# A nanobody against a helical patch of NinB

The nanobody covers a largely hydrophobic patch of the NinB protein, formed by helices and a short connecting loop, with exposed backbone along one edge. All structures and outcomes here come from a structure prediction model, and none has been tested experimentally.

Target sequence: MKRWRITQDNLPNLIEKLSQLNFSKKWEVTITESKDKRSVDQNDRLWALYKSIGDHVGYTPDQVHDIMGYKFLRKQKVINNKTVEVVRSTTNLSIKEMTEYQENIELWAGQLGWSWNYDER

Starting nanobody: QVQLVETGGGLVQAGGSLRLSCAASGNIFGIYLMGWFRQAPGKQRELVAAIKRNGRTNYADSVKGRFTISRDNTKGSVYLQMNSLKPEDTAVYYCAAASLLNDPGIFNYWGRGTQVTVSS

Backbone model:
Amino acid sequence: MKRWRITQDNLPNLIEKLSQLNFSKKWEVTITESKDKRSVDQNDRLWALYKSIGDHVGYTPDQVHDIMGYKFLRKQKVINNKTVEVVRSTTNLSIKEMTEYQENIELWAGQLGWSWNYDER
Amino acid sequence: QVQLVETGGGLVQAGGSLRLSCAASGNIFGIYLMGWFRQAPGKQRELVAAIKRNGRTNYADSVKGRFTISRDNTKGSVYLQMNSLKPEDTAVYYCAAASLLNDPGIFNYWGRGTQVTVSS
Repeated sequence: MKRWRITQDNLPNLIEKLSQLNFSKKWEVTITESKDKRSVDQNDRLWALYKSIGDHVGYTPDQVHDIMGYKFLRKQKVINNKTVEVVRSTTNLSIKEMTEYQENIELWAGQLGWSWNYDER
Repeated sequence: QVQLVETGGGLVQAGGSLRLSCAASGNIFGIYLMGWFRQAPGKQRELVAAIKRNGRTNYADSVKGRFTISRDNTKGSVYLQMNSLKPEDTAVYYCAAASLLNDPGIFNYWGRGTQVTVSS
């Protein structure tokens, strides 16, 4: 499997490589927005955090997701010419914003007696 | 907004039993802890029993073995079965609830209370 991180500088080289394919074969190209590996690890950590808190308080990870978003990710948005409060998608958080979001959740949950090792205590 | 309504209080002979009920209504999503407090005249309000949404319970030492707290998550109800009642159990009993949407570790919602009187 061949992967290219596409940049303005290397785009001509990628085009040249694609032109050299043997078109008697069938080819498939997938282009996706590149994500920082730390951002992917942050998402995995977030869902583990939701599950851990959910076990402590009796809610599913999806329900904890809704509650935490309501607590920490509200913003105002204009819909049909009215200002409404909406909850930001966690997929739209920067690395820094995701770090802050998870830290806020952990600080808040600690006040409920939660810790990463709650079920063992 | 959550409203709590207690029922089941009254007068009972020592050694008798009562079952208190508390119905929660309104926006009950996020409630994770419900419990019973009591306050006798001239005394501070004290926790009697609490139950988390995950089923964990906590009891005051003075009621362990005599009182049982339970809940029905589908109805948003909590119950206190009080057995082997003593005159010192005489108090106003309050239902209380805590929500993840509010400040942590604080009972945010309270009922009006129901009187329990245990005669000797």

Numbering runs sequentially along each chain and follows no antibody scheme. In CDR1, binder F29 lies against target Y59, Q63 and I67, the backbones of G30 and I31 hydrogen-bond to target Y59, and Y32 covers target V57 and L112. From CDR2, R53 and N54 bond to the target's exposed backbone. CDR3 places L100 in the middle of the patch, L101 against target Y70, and P104 against target W108, Q111 and L112. Each design is made from the parent, the best design so far.

## Around target Y59 and Y70

L101→Y, in CDR3, is predicted to bind far worse than the starting parent. The leucine rests on target Y70, and a tyrosine might seem a natural partner for that ring, but the model cannot place this design with confidence. The contacts therefore offer no explanation.

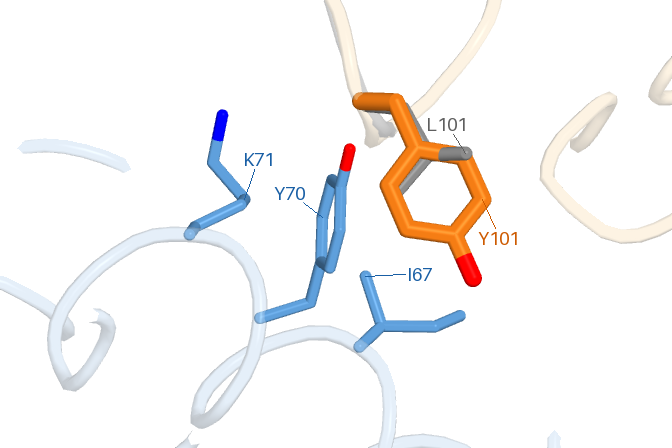
Binder L101→Y beside target I67, Y70 and K71, with the old side chain gray, the new one orange and target residues blue. In every panel, a dashed line is a polar contact in that particular model; some don't hold up in repeat predictions, and the text doesn't count them.

G30→F + R53→S + G105→V gives a poorer predicted binder. In the parent, R53 lies along target G58 and Y59 and hydrogen-bonds to both, G30 bonds to target Y59, and G105 in CDR3 only grazes target L112. Serine probably cannot match the arginine's reach, and replacing glycines may strain the loops, but no reliable complex emerges to separate these effects.

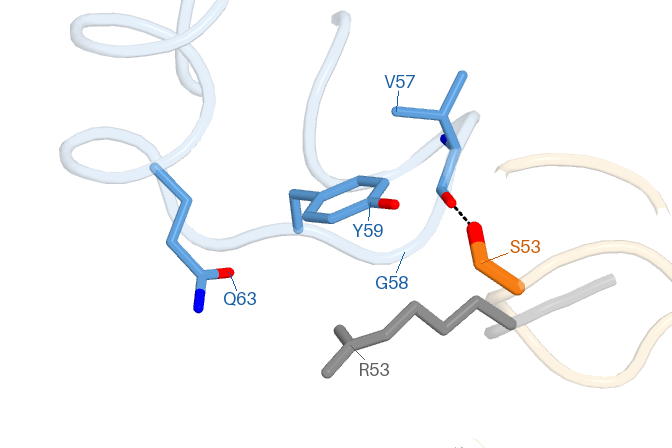
Binder R53→S near target V57, G58, Y59 and Q63.

F29→S + R56→N is predicted to be strongly deleterious. Serine removes the ring that covers target Y59, Q63 and I67, whereas R56 in CDR2 merely brushes target Y118. The lost ring is the likelier cause, although the new design's position is uncertain.

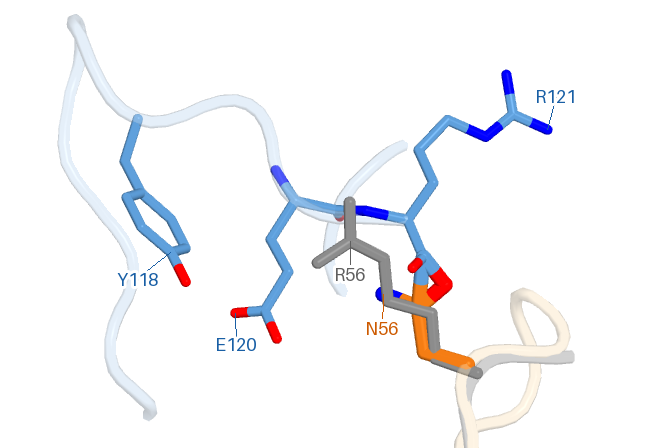
Binder R56→N with target Y118, E120 and R121.

With G30→R + L101→F, the nanobody is predicted to bind much worse. A long, charged side chain replaces the glycine whose backbone meets target Y59, and a rigid ring replaces the leucine on target Y70. Either could disturb the fit, and the model finds no convincing arrangement.

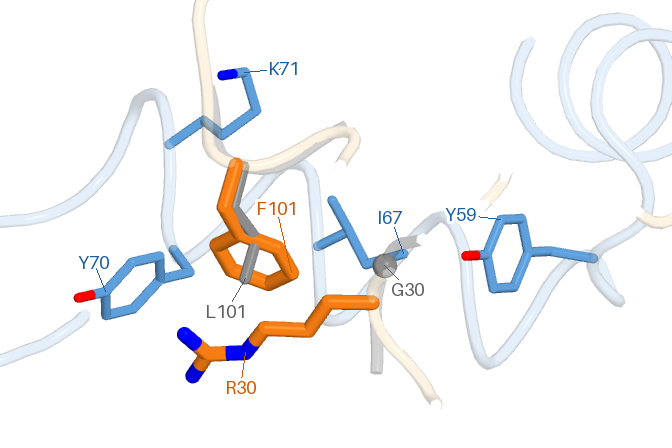
Binder G30→R and L101→F with target Y59, I67, Y70 and K71.

F29→L + N54→S + L100→V makes a far poorer predicted binder. It trims a contact residue in every CDR: F29 on target Y59, N54 at the backbone of target D55 and H56, and L100 among target V57, Y59, I67 and W108. The smaller side chains may fall short of their partners, but there is no dependable pose to confirm this.

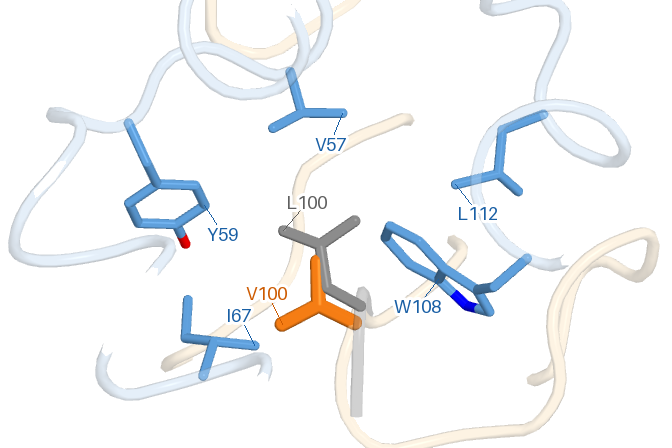
Binder L100→V among target V57, Y59, I67, W108 and L112.

L101→Q is predicted to bind worse, so the starting nanobody remains the parent. No trustworthy complex results, but a polar amide is plausibly less suited than leucine to lying against the ring of target Y70.

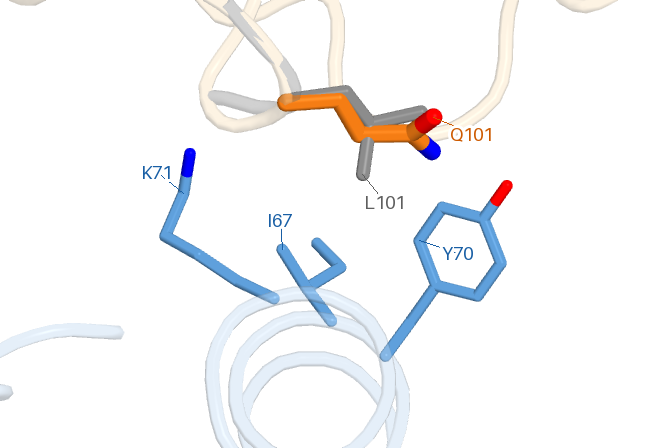
Binder L101→Q beside target I67, Y70 and K71.

## Target V57, L112 and the C-terminal tail

Y32→W + L101→Y + F107→Y is predicted to bind better and becomes the parent. Binder W32 keeps the contacts with target V57 and L112, where its larger ring may cover more hydrophobic surface. Binder Y101 now reaches target I67 as well as Y70, while Y107 in CDR3 makes no lasting contact. Since L101→Y alone is predicted to be very deleterious, its effect appears to depend on one or both accompanying mutations.

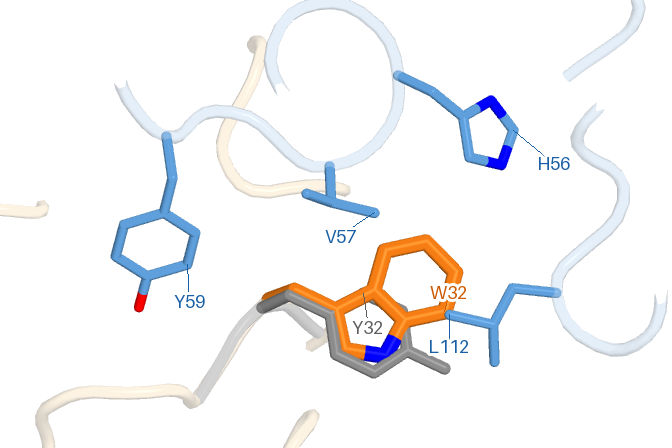
Binder Y32→W with target H56, V57, Y59 and L112.

I28→H + R56→N is predicted to be beneficial, and both mutations are carried forward. Position 28 in CDR1 only skims target Y59 before and after. In this parent, binder R56 forms a salt bridge with target D119 and leans on target R121, whereas N56 just grazes target E120. The contacts do not explain the gain, though they suggest that this salt bridge is dispensable.

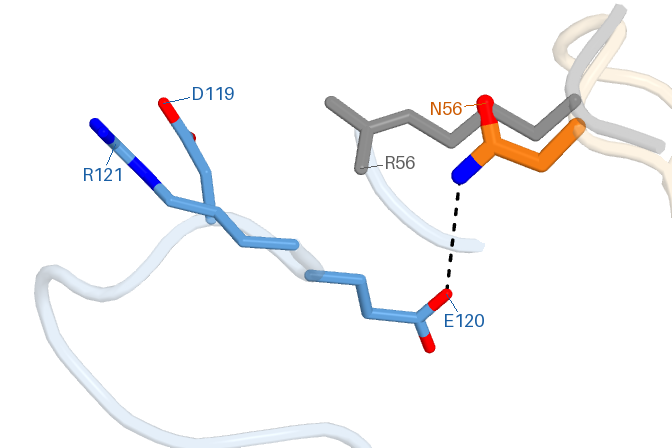
Binder R56→N near target D119, E120 and R121.

The design with W32→L + K52→I + Y101→T is predicted to bind far worse. It gives up the indole over target V57 and L112, the salt bridge from K52 in CDR2 to target E120, and the ring against target I67 and Y70. Any of these losses could matter, and the model no longer settles on a binding mode.

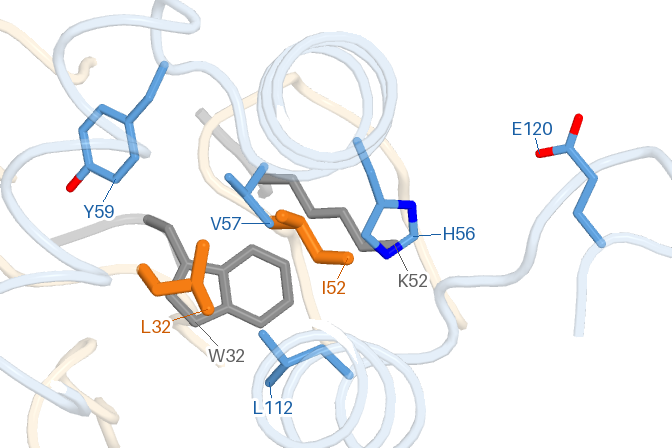
Binder W32→L and K52→I with target H56, V57, Y59, L112 and E120.

## The helix bearing target I67, Y70 and K71

L100→M + Y101→S + D103→N, all in CDR3, yields a much poorer predicted binder. M100 still meets target V57, Y59 and I67 and also touches W108, but it lacks the leucine's backbone hydrogen bond to target K71. S101 leaves target Y70 and hardly reaches I67, while binder position 103 has no steady contact either way. New hydrogen bonds, from binder R53 to target Y59 and from the backbone of binder N102 to target K71, apparently do not compensate.

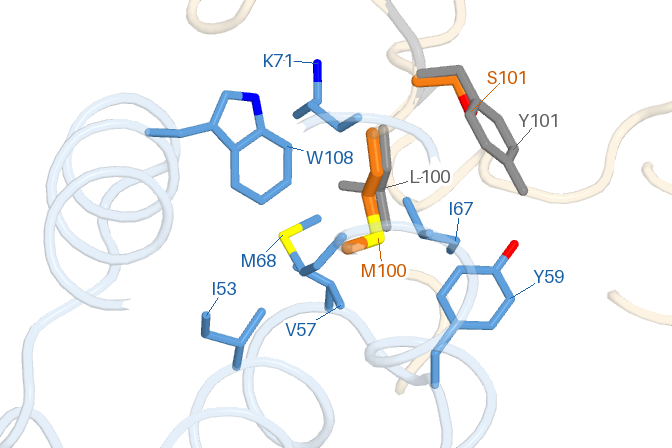
Binder L100→M and Y101→S among target residues including V57, Y59, I67, K71 and W108.

F29→N + Y101→M is predicted to be highly deleterious. Binder M101 preserves the packing against target I67 and Y70, but N29 loses the phenylalanine's hold on target Y59, Q63 and I67. That points toward position 29, although methionine may also be an imperfect substitute for the tyrosine ring.

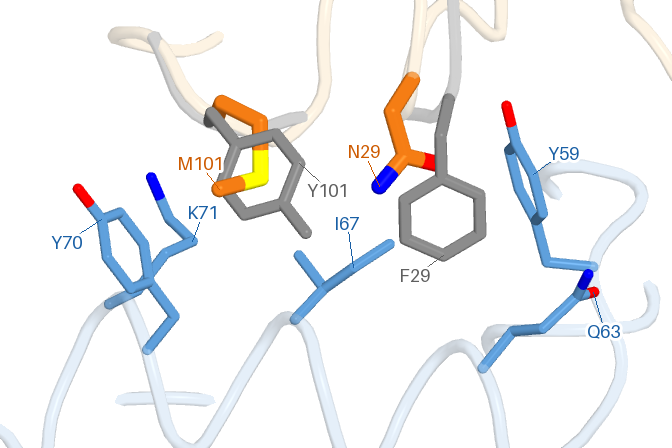
Binder F29→N and Y101→M with target Y59, Q63, I67, Y70 and K71.

I31→D + Y101→N is predicted to bind much worse. Binder I31 bonds to target Y59 through its backbone, which aspartate could do in principle, but a charge beside the hydrophobic patch may be costly. Asparagine also offers little nonpolar surface to target I67 and Y70. Both ideas are tentative, since the design cannot be placed reliably.

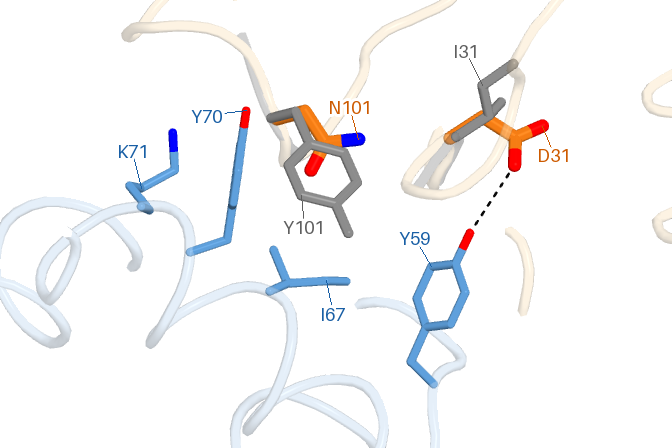
Binder I31→D and Y101→N with target Y59, I67, Y70 and K71.

N102→L produces a better predicted binder, which becomes the parent. This CDR3 asparagine lightly touches target K71 and W108, and the leucine only brushes K71. The gain belongs to this mutation, yet direct contacts do not account for it. An effect on the loop's conformation is one possibility.

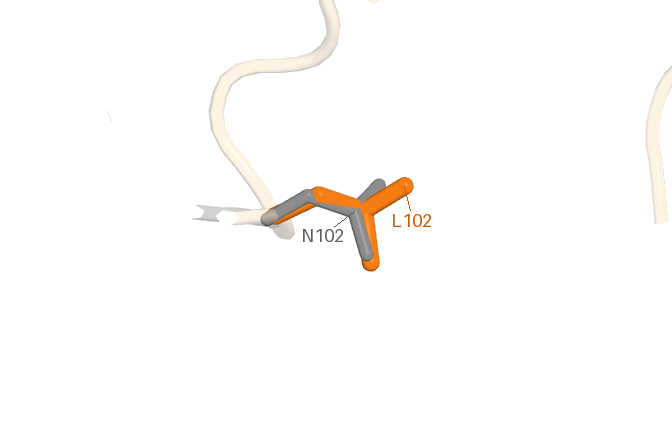
Binder N102→L, with no target residue close enough to be drawn.

Y101→L, which restores the starting residue, is predicted to be deleterious. Leucine keeps the contact with target I67 but loses Y70. In this background, then, tyrosine seems to earn its place by spanning both residues.

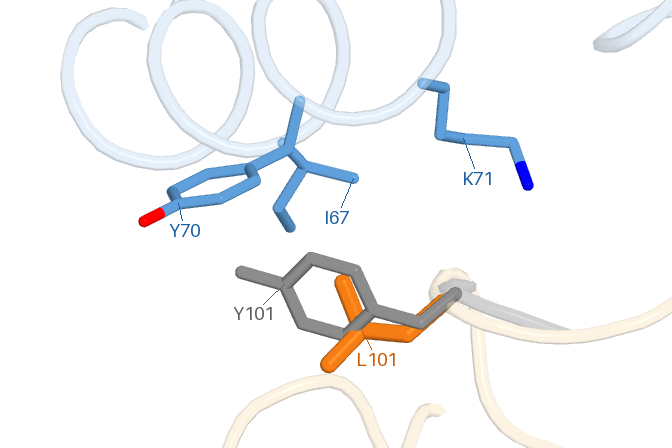
Binder Y101→L beside target I67, Y70 and K71.

## The edge from target D55 to Y59

G30→L + N54→R is predicted to bind far worse. Binder L30 gives up the backbone bond to target Y59 and settles on target I67. Its neighbours adjust: F29 leaves target I67 and takes over the bond to Y59, which binder W32 now also touches. In CDR2, R54 lies against target D55 and G58 and keeps the backbone bond to D55, but loses the one to H56. The new packing thus seems to come at the cost of a shifted CDR1 and a poorer fit to the backbone.

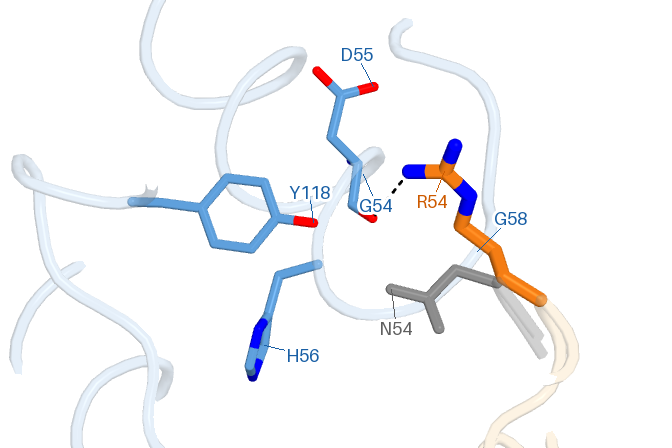
Binder N54→R with target G54, D55, H56, G58 and Y118.

## The interface as a whole

The best design carries I28→H + Y32→W + R56→N + L101→Y + N102→L + F107→Y. It is predicted to bind far better than the starting nanobody, and its interface is modelled with confidence.

Final nanobody: QVQLVETGGGLVQAGGSLRLSCAASGNHFGIWLMGWFRQAPGKQRELVAAIKRNGNTNYADSVKGRFTISRDNTKGSVYLQMNSLKPEDTAVYYCAAASLYLDPGIYNYWGRGTQVTVSS

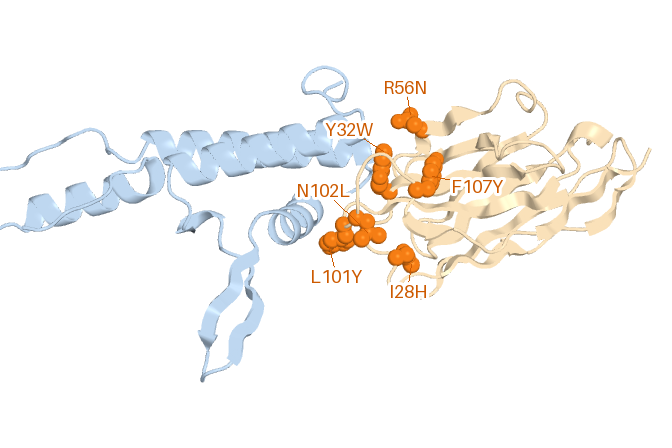
The whole complex, with NinB pale blue, the nanobody pale orange and the side chains that differ from the start as orange spheres.

The predictions favor large hydrophobic side chains over the middle of the patch: binder F29 on target Y59, Q63 and I67, binder W32 on target V57 and L112, and binder L100 among target V57, Y59, I67 and W108. Binder P104, never varied, covers target W108 and Q111. Tyrosine at binder position 101 bridges target I67 and Y70, but is favored only in designs that also carry W32 and Y107.

Along the edge, the predictions favor keeping the hydrogen bonds from the backbone of binder G30 and I31 to target Y59, and from binder R53 and N54 to the target backbone. They also favor leucine at binder position 102 despite its slight contact, and do not require a salt bridge from position 56.

They disfavor small or polar replacements at binder positions 29 and 101, bulk at 30, charge at 31, and shorter side chains at 32, 53, 54 and 100. Apart from position 101, these warnings rest on combined mutations, so each residue's share remains uncertain.